# Fitting an antibody to acidic side chains and a tryptophan loop

How do you grip a surface where carboxylates sit beside hydrophobic side chains? The acids need polar partners to replace the water they give up, while their greasy neighbours need a close fit. That is our problem on the S1-like domain of translation initiation factor 1A from Aeropyrum pernix.

Here is the target: GEMPLPSEDEGTMLCIVQRVVGAGFLEVLCTDGEVYMARIPGKMRRRVWMREGDVVLFLPWGTADKKGEVVYRYL

And here is our starting antibody Fv: VH: QVQLVQSGAEVKKPGSSVKVSCKASGYIYTTLDISWVRQAPGQGLEYLGYILTGIDKINYNDKFKGRVTITADKSTSTAYMELSSLRSEDTAVYYCARLVYSGGSWQISVWGQGTMVTVSS VL: DVVMTQSPLSLPVTLGQPASISCRSSQSLLDSNGNNLLYWFQQRPGQSPRRLIYKGSKRSSGVPDRFSGSGSGTDFTLKISRVEAEDVGVYYCMQDIQLPWTFGQGTKLEIK

Modelled complex:
Amino acid sequence: GEMPLPSEDEGTMLCIVQRVVGAGFLEVLCTDGEVYMARIPGKMRRRVWMREGDVVLFLPWGTADKKGEVVYRYL
Amino acid sequence: QVQLVQSGAEVKKPGSSVKVSCKASGYIYTTLDISWVRQAPGQGLEYLGYILTGIDKINYNDKFKGRVTITADKSTSTAYMELSSLRSEDTAVYYCARLVYSGGSWQISVWGQGTMVTVSS
Amino acid sequence: DVVMTQSPLSLPVTLGQPASISCRSSQSLLDSNGNNLLYWFQQRPGQSPRRLIYKGSKRSSGVPDRFSGSGSGTDFTLKISRVEAEDVGVYYCMQDIQLPWTFGQGTKLEIK
Repeated sequence: GEMPLPSEDEGTMLCIVQRVVGAGFLEVLCTDGEVYMARIPGKMRRRVWMREGDVVLFLPWGTADKKGEVVYRYL
Repeated sequence: QVQLVQSGAEVKKPGSSVKVSCKASGYIYTTLDISWVRQAPGQGLEYLGYILTGIDKINYNDKFKGRVTITADKSTSTAYMELSSLRSEDTAVYYCARLVYSGGSWQISVWGQGTMVTVSS
Repeated sequence: DVVMTQSPLSLPVTLGQPASISCRSSQSLLDSNGNNLLYWFQQRPGQSPRRLIYKGSKRSSGVPDRFSGSGSGTDFTLKISRVEAEDVGVYYCMQDIQLPWTFGQGTKLEIK
């Protein structure tokens, strides 16, 4: 399939991994200038190793604690 | 690209219920956030409610309180809206629309094709 | 409920000429972050609505730059700089500052 890109219609944005928090979460800095807590979906965790400096596609969940999900990791 | 594909047109009798489905095609996310809006023939748009599966929140327009039920099945990327105790004035095209969180607020982004519901005896 | 009032309700326009649609809200649509929570939707004949403008002035992806939104607080305007045949349809404003979300009555744009 095609590599997904950030889209206002999809609610997604690009973020840079700031640190690996543990328990399947990353701290990410996104193009809106905000820091989020990004959950790595279980199936992705088994196939993709995340580290500081990686670029990810992120979908926020609209929670007060600024959580959301990693959609894609760019190489 | 996300596309919302709705179930087909329905003809219903007064007093019955209708359940409209809204399937997200090309959808890669774990959450499903959908609003519902209707449009009576020749009339404007009217908000019914929404479901936000990422935060487990549902809202209904009080005008329809007790008659509208919104659900979602994340495993099939499908949302549902059921309207009960149908009346002739419920004849309308029913739309689903995707909600996205951007810039600190929820926004309607993409609309389904609509489902015509006709209520007649 | 926030009342959204559009004018005009019917707007015949000559091809190639500008068009302007007004939307007024009964309450301010400005949120605490300084964003106007105001949309413009276009509904072409026989089609579902399409988002043109969000947050008062931001153009959705794929929307031609002849469409622009302006205004703040309670008074908003959608402008089409040069009307084309494909612009025929009904235009709705909507607010999402407060539940229930409410729409204007619609403005029917047609070529005269």

Every structure and outcome here is computed, with no experiment to confirm it. Numbering runs sequentially along each chain, rather than by an antibody scheme. Heavy-chain and light-chain residues are the antibody's, and the partners they touch are the target's. We compare each design with the best so far, the reference, and keep its substitutions only if it does better.

## The heavy-chain loops around Glu69 and Trp61

We begin with serine in place of heavy-chain Thr30, in CDR-H1. The threonine rests against target Glu69 and hydrogen-bonds to it through both side chain and backbone. Predicted binding gives a slight advantage to the variant, our new reference. Serine keeps the bonds without the packing, so the methyl group seems dispensable.

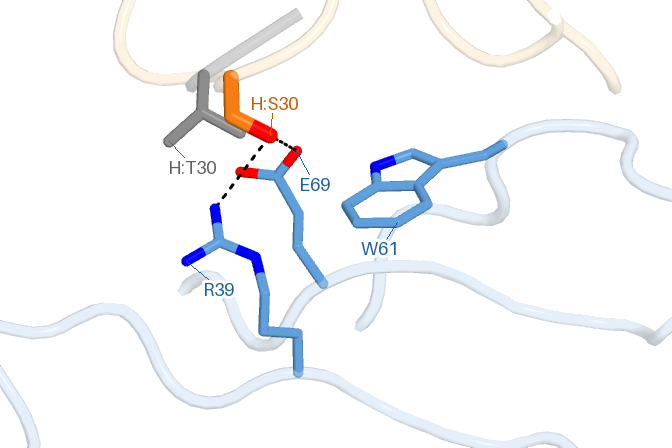
Serine (orange) in place of heavy-chain Thr30 (gray), with target Arg39, Trp61 and Glu69 in blue. Throughout, dashed lines are the polar contacts of just the one model drawn; only those that persist from model to model count as bonds in the text.

Next come threonine in place of heavy-chain Ser30, the Glu69 partner, and phenylalanine in place of heavy-chain Tyr101, which lies in CDR-H3 against Pro60 and Gly62. This design is predicted to bind about as well as the reference. Threonine bonds to Glu69 and touches Trp61, while phenylalanine keeps only Gly62. We cannot separate their effects.

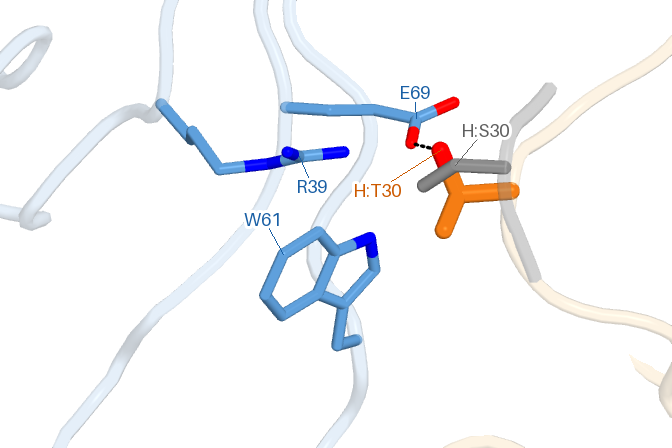
Threonine in place of heavy-chain Ser30, near target Arg39, Trp61 and Glu69.

Heavy-chain Trp106, in CDR-H3, leans on target Trp61. With asparagine in its place, modelled affinity holds steady. Asparagine only grazes Gly62, but heavy-chain Thr31 gains hydrogen bonds to Trp61 and Glu69, which may compensate.

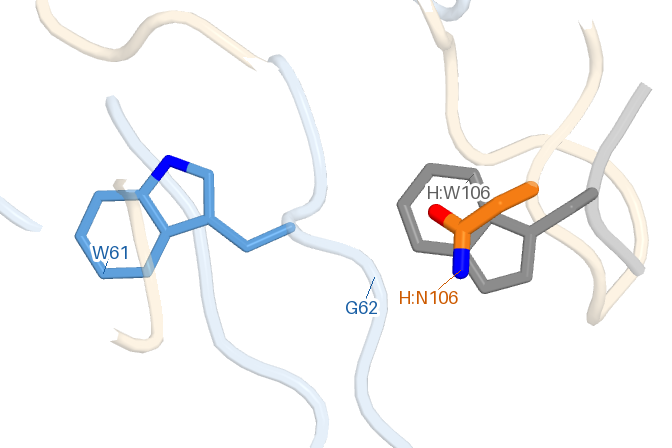
Asparagine in place of heavy-chain Trp106, with target Trp61 and Gly62.

What about tyrosine in place of that same Trp106, against Trp61? Predicted engagement is reduced. Tyrosine bonds to the Trp61 backbone, and amid other rearrangements the heavy chain loses contacts with Val71, Thr12 and Gly11. Those losses may outweigh the gains.

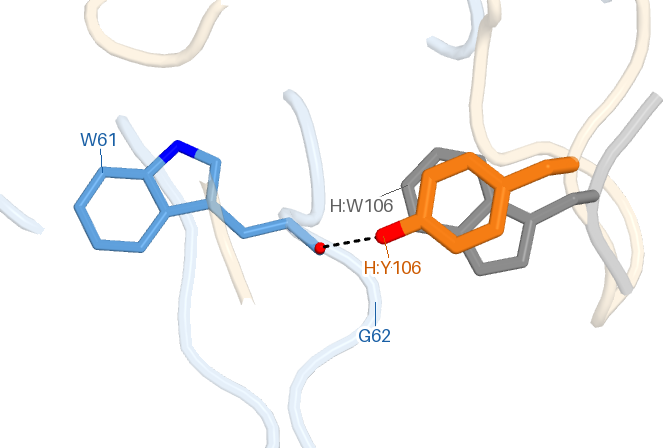
Tyrosine in place of heavy-chain Trp106, with target Trp61 and Gly62.

Now take tyrosine in place of heavy-chain Ser30, whose hydroxyl and backbone both bond to Glu69. The prediction is a tie. The backbone bond survives, the ring meets Arg39, and heavy-chain Thr31 picks up Glu69, perhaps covering for the missing serine hydroxyl.

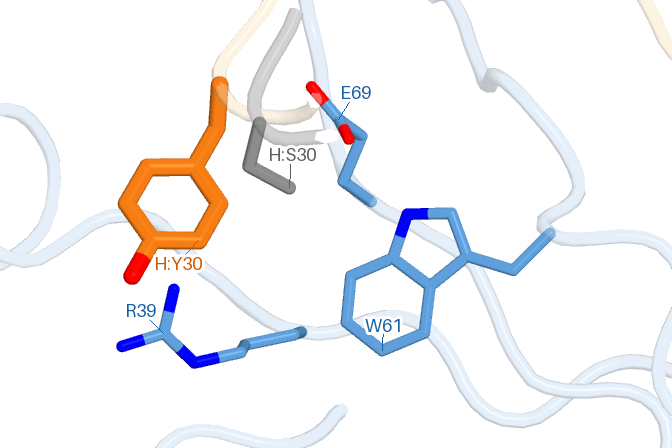
Tyrosine in place of heavy-chain Ser30, beside target Arg39, Trp61 and Glu69.

Lysine in place of heavy-chain Ser30 brings a positive charge to the same Glu69 contact. This design is a worse predicted binder than the reference. Lysine keeps the backbone bond and lies along Pro41 and Glu69, but forms no salt bridge. Meanwhile, heavy-chain Thr31 leaves Trp61 and heavy-chain Arg98 loses its bridge to Glu10, which could explain the cost.

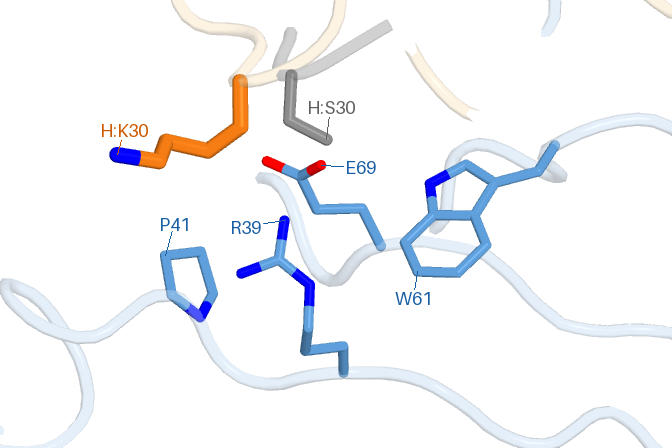
Lysine in place of heavy-chain Ser30, among target Arg39, Pro41, Trp61 and Glu69.

## The acidic helix and the neighbouring strands

Heavy-chain Val100, in CDR-H3, nestles against Glu10 and Gly11 where the target's short helix ends. With arginine in its place, computed affinity falls sharply. Arginine touches Glu10 and Leu59 without making a salt bridge. It probably crowds a long, unpaired charge into a space suited to something compact.

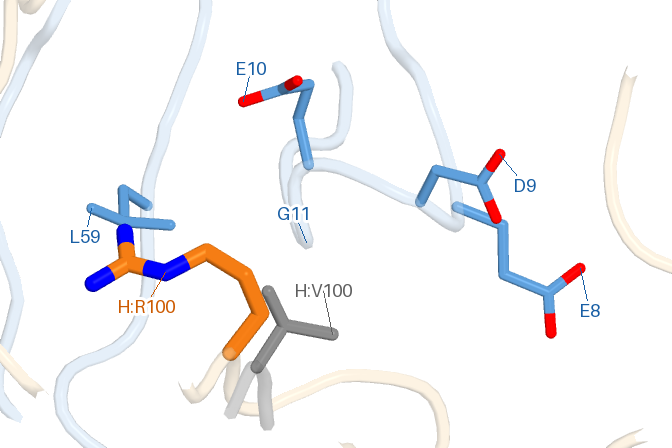
Arginine in place of heavy-chain Val100, with target Glu8, Asp9, Glu10, Gly11 and Leu59.

Now we pair lysine in place of heavy-chain Tyr29 with asparagine in place of heavy-chain Arg98. The tyrosine bonds to Glu10 and covers it along with Thr12, Leu59 and Val71; the arginine holds Glu10 by its charge and its backbone. Modelled engagement is reduced. The antibody shifts, lysine retains only Leu59, and asparagine bonds to the Asp9 backbone. Losing both grips on Glu10 is a plausible cause, though we cannot blame either substitution alone.

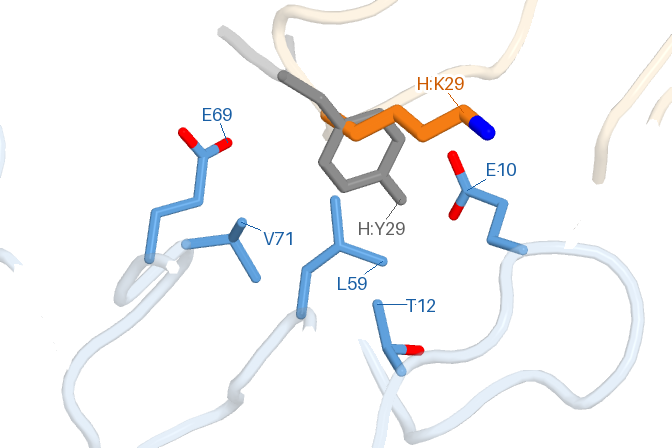
Lysine in place of heavy-chain Tyr29, with target Glu10, Thr12, Leu59, Glu69 and Val71.

## Between Trp61 and Glu69

Consider serine in place of heavy-chain Thr31, a CDR-H1 residue resting on Trp61. The predicted advantage goes to the variant, which becomes the reference. Serine keeps that contact and hydrogen-bonds to both Trp61 and Glu69, while heavy-chain Ser102 reaches the Glu8 backbone. Without the methyl group, the hydroxyl may settle more easily between its partners.

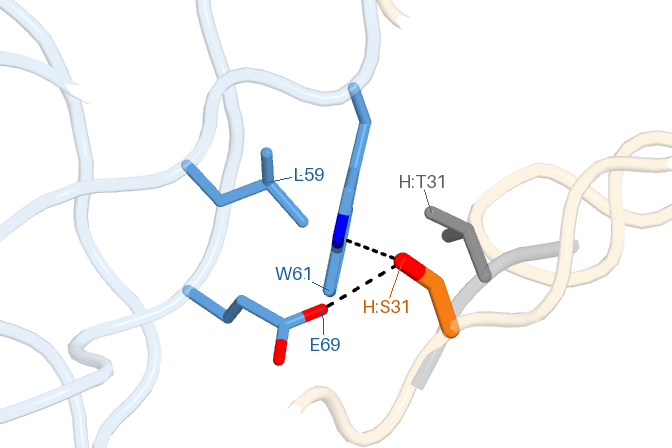
Serine in place of heavy-chain Thr31, with target Leu59, Trp61 and Glu69.

## The periphery and the light chain near Asp9

Here we have threonine in place of heavy-chain Ser105, in CDR-H3, and serine in place of light-chain Asp96, in CDR-L3. Neither original residue touches the target consistently. The design is a slightly better predicted binder, so both substitutions go forward. The new residues make no lasting contact either, and heavy-chain Ser31 loses its packing against Trp61. The contacts do not explain this gain.

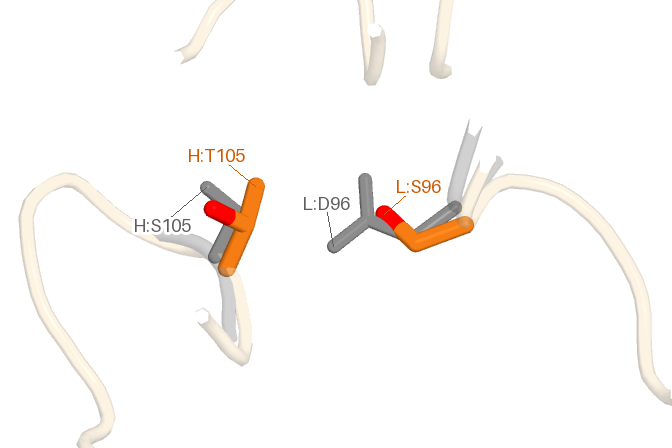
Threonine in place of heavy-chain Ser105 and serine in place of light-chain Asp96, with no target residue near enough to draw.

Light-chain Ser60, in CDR-L2, just brushes Asp9. With asparagine in its place, expected affinity rises, and we have a new reference. Asparagine has no stable target contact, but light-chain Ser61 now bonds to Asp9, light-chain Arg51 presses against that same acid, and heavy-chain Ile55 meets Trp61. The benefit looks indirect, perhaps arising from how the loop sits.

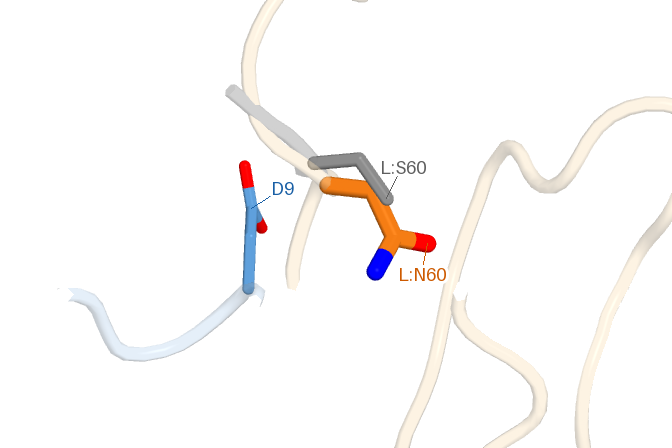
Asparagine in place of light-chain Ser60, near target Asp9.

Next door, we try tyrosine in place of light-chain Ser61, whose hydroxyl bonds to Asp9. Predicted engagement is comparable, so serine stays. Tyrosine bonds to Asp9 through its backbone instead, which may be enough, although some heavy-chain packing on Trp61 and Gly62 disappears.

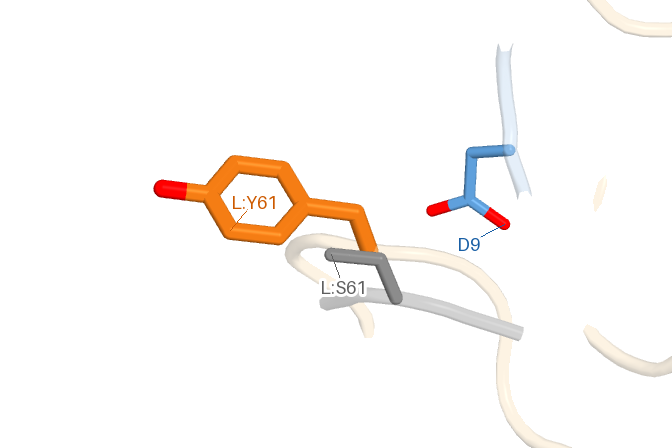
Tyrosine in place of light-chain Ser61, near target Asp9.

## The surroundings of Trp61

Turn to isoleucine in place of heavy-chain Gly54, a CDR-H2 residue that scarcely reaches Trp61. The prediction favors the reference by a wide margin. No reliable bound arrangement emerges, so we have no contacts to read. A branched side chain may not fit, or the loop may need glycine's flexibility.

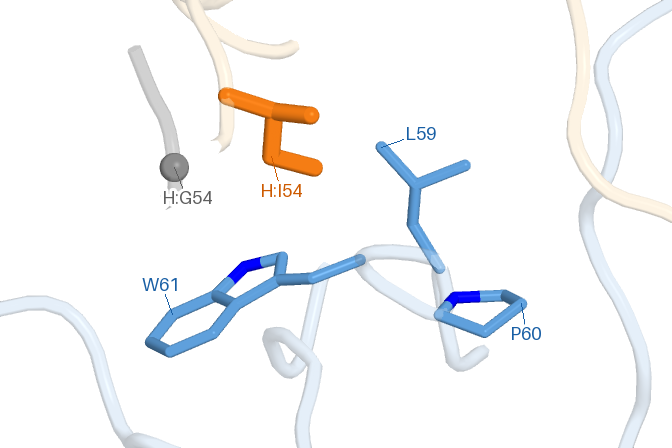
Isoleucine in place of heavy-chain Gly54, with target Leu59, Pro60 and Trp61.

Alanine in place of heavy-chain Gly54 adds a methyl group at that same glancing contact. This design is predicted to bind worse than the reference. Alanine meets Trp61, but heavy-chain Ile55, Tyr101 and Trp106 lose contacts with Trp61, Pro60 and Gly62, respectively. Even a methyl seems to disturb the fit around this target loop.

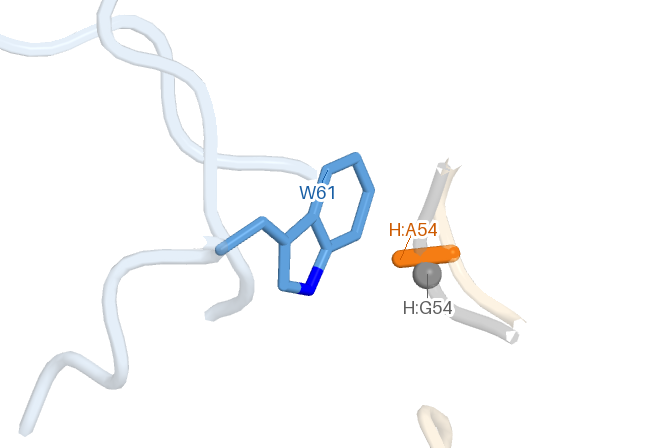
Alanine in place of heavy-chain Gly54, beside target Trp61.

Heavy-chain Ser31 hydrogen-bonds to both Trp61 and Glu69. With threonine back in its place, modelled affinity falls. Threonine keeps the Glu69 bonds but merely rests against Trp61, and more distant bonds to Glu8 and Asp9 give way to others at Glu10. Again, serine appears to bridge the two partners more readily.

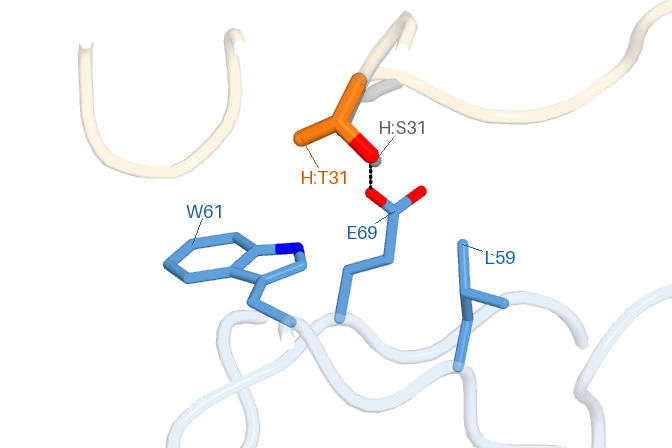
Threonine in place of heavy-chain Ser31, with target Leu59, Trp61 and Glu69.

## The whole interface

The best design carries heavy-chain Ser30, Ser31 and Thr105 with light-chain Ser96 and Asn60. It is predicted to bind far better than our starting antibody, and its interface is modelled with confidence.

Here is its sequence: VH: QVQLVQSGAEVKKPGSSVKVSCKASGYIYSSLDISWVRQAPGQGLEYLGYILTGIDKINYNDKFKGRVTITADKSTSTAYMELSSLRSEDTAVYYCARLVYSGGTWQISVWGQGTMVTVSS VL: DVVMTQSPLSLPVTLGQPASISCRSSQSLLDSNGNNLLYWFQQRPGQSPRRLIYKGSKRNSGVPDRFSGSGSGTDFTLKISRVEAEDVGVYYCMQSIQLPWTFGQGTKLEIK

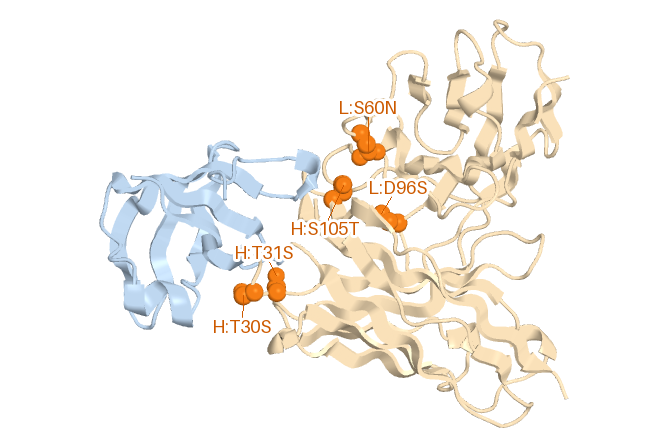
The whole complex, with the target pale blue, the antibody pale orange and the substituted side chains as orange spheres.

So what does this target want? The predictions favor small hydroxyl side chains at heavy-chain positions 30 and 31, bonding to Arg39, Glu69 and Trp61, with the clearer preference for serine at 31. They favor keeping heavy-chain Tyr29 and Arg98, tested only together, as partners for Glu10. That tyrosine and heavy-chain Ile28 also cover the hydrophobic patch around Val71.

Along the acidic helix, the favored arrangement has compact heavy-chain Val100 against Glu10, light-chain Arg51 and Ser61 at Asp9, and light-chain Tyr54 and heavy-chain Ser102 at Glu8. Around the Trp61 loop, it has glycine at heavy-chain position 54 and packing from heavy-chain Ile55, Tyr101 and Trp106, although asparagine is tolerated at 106 where tyrosine is costly.

The predictions argue against adding bulk at heavy-chain position 54, and against placing long positive side chains at heavy-chain positions 30 or 100 simply because acids are nearby. On this surface, they favor a close fit and well-placed hydrogen bonds over added charge.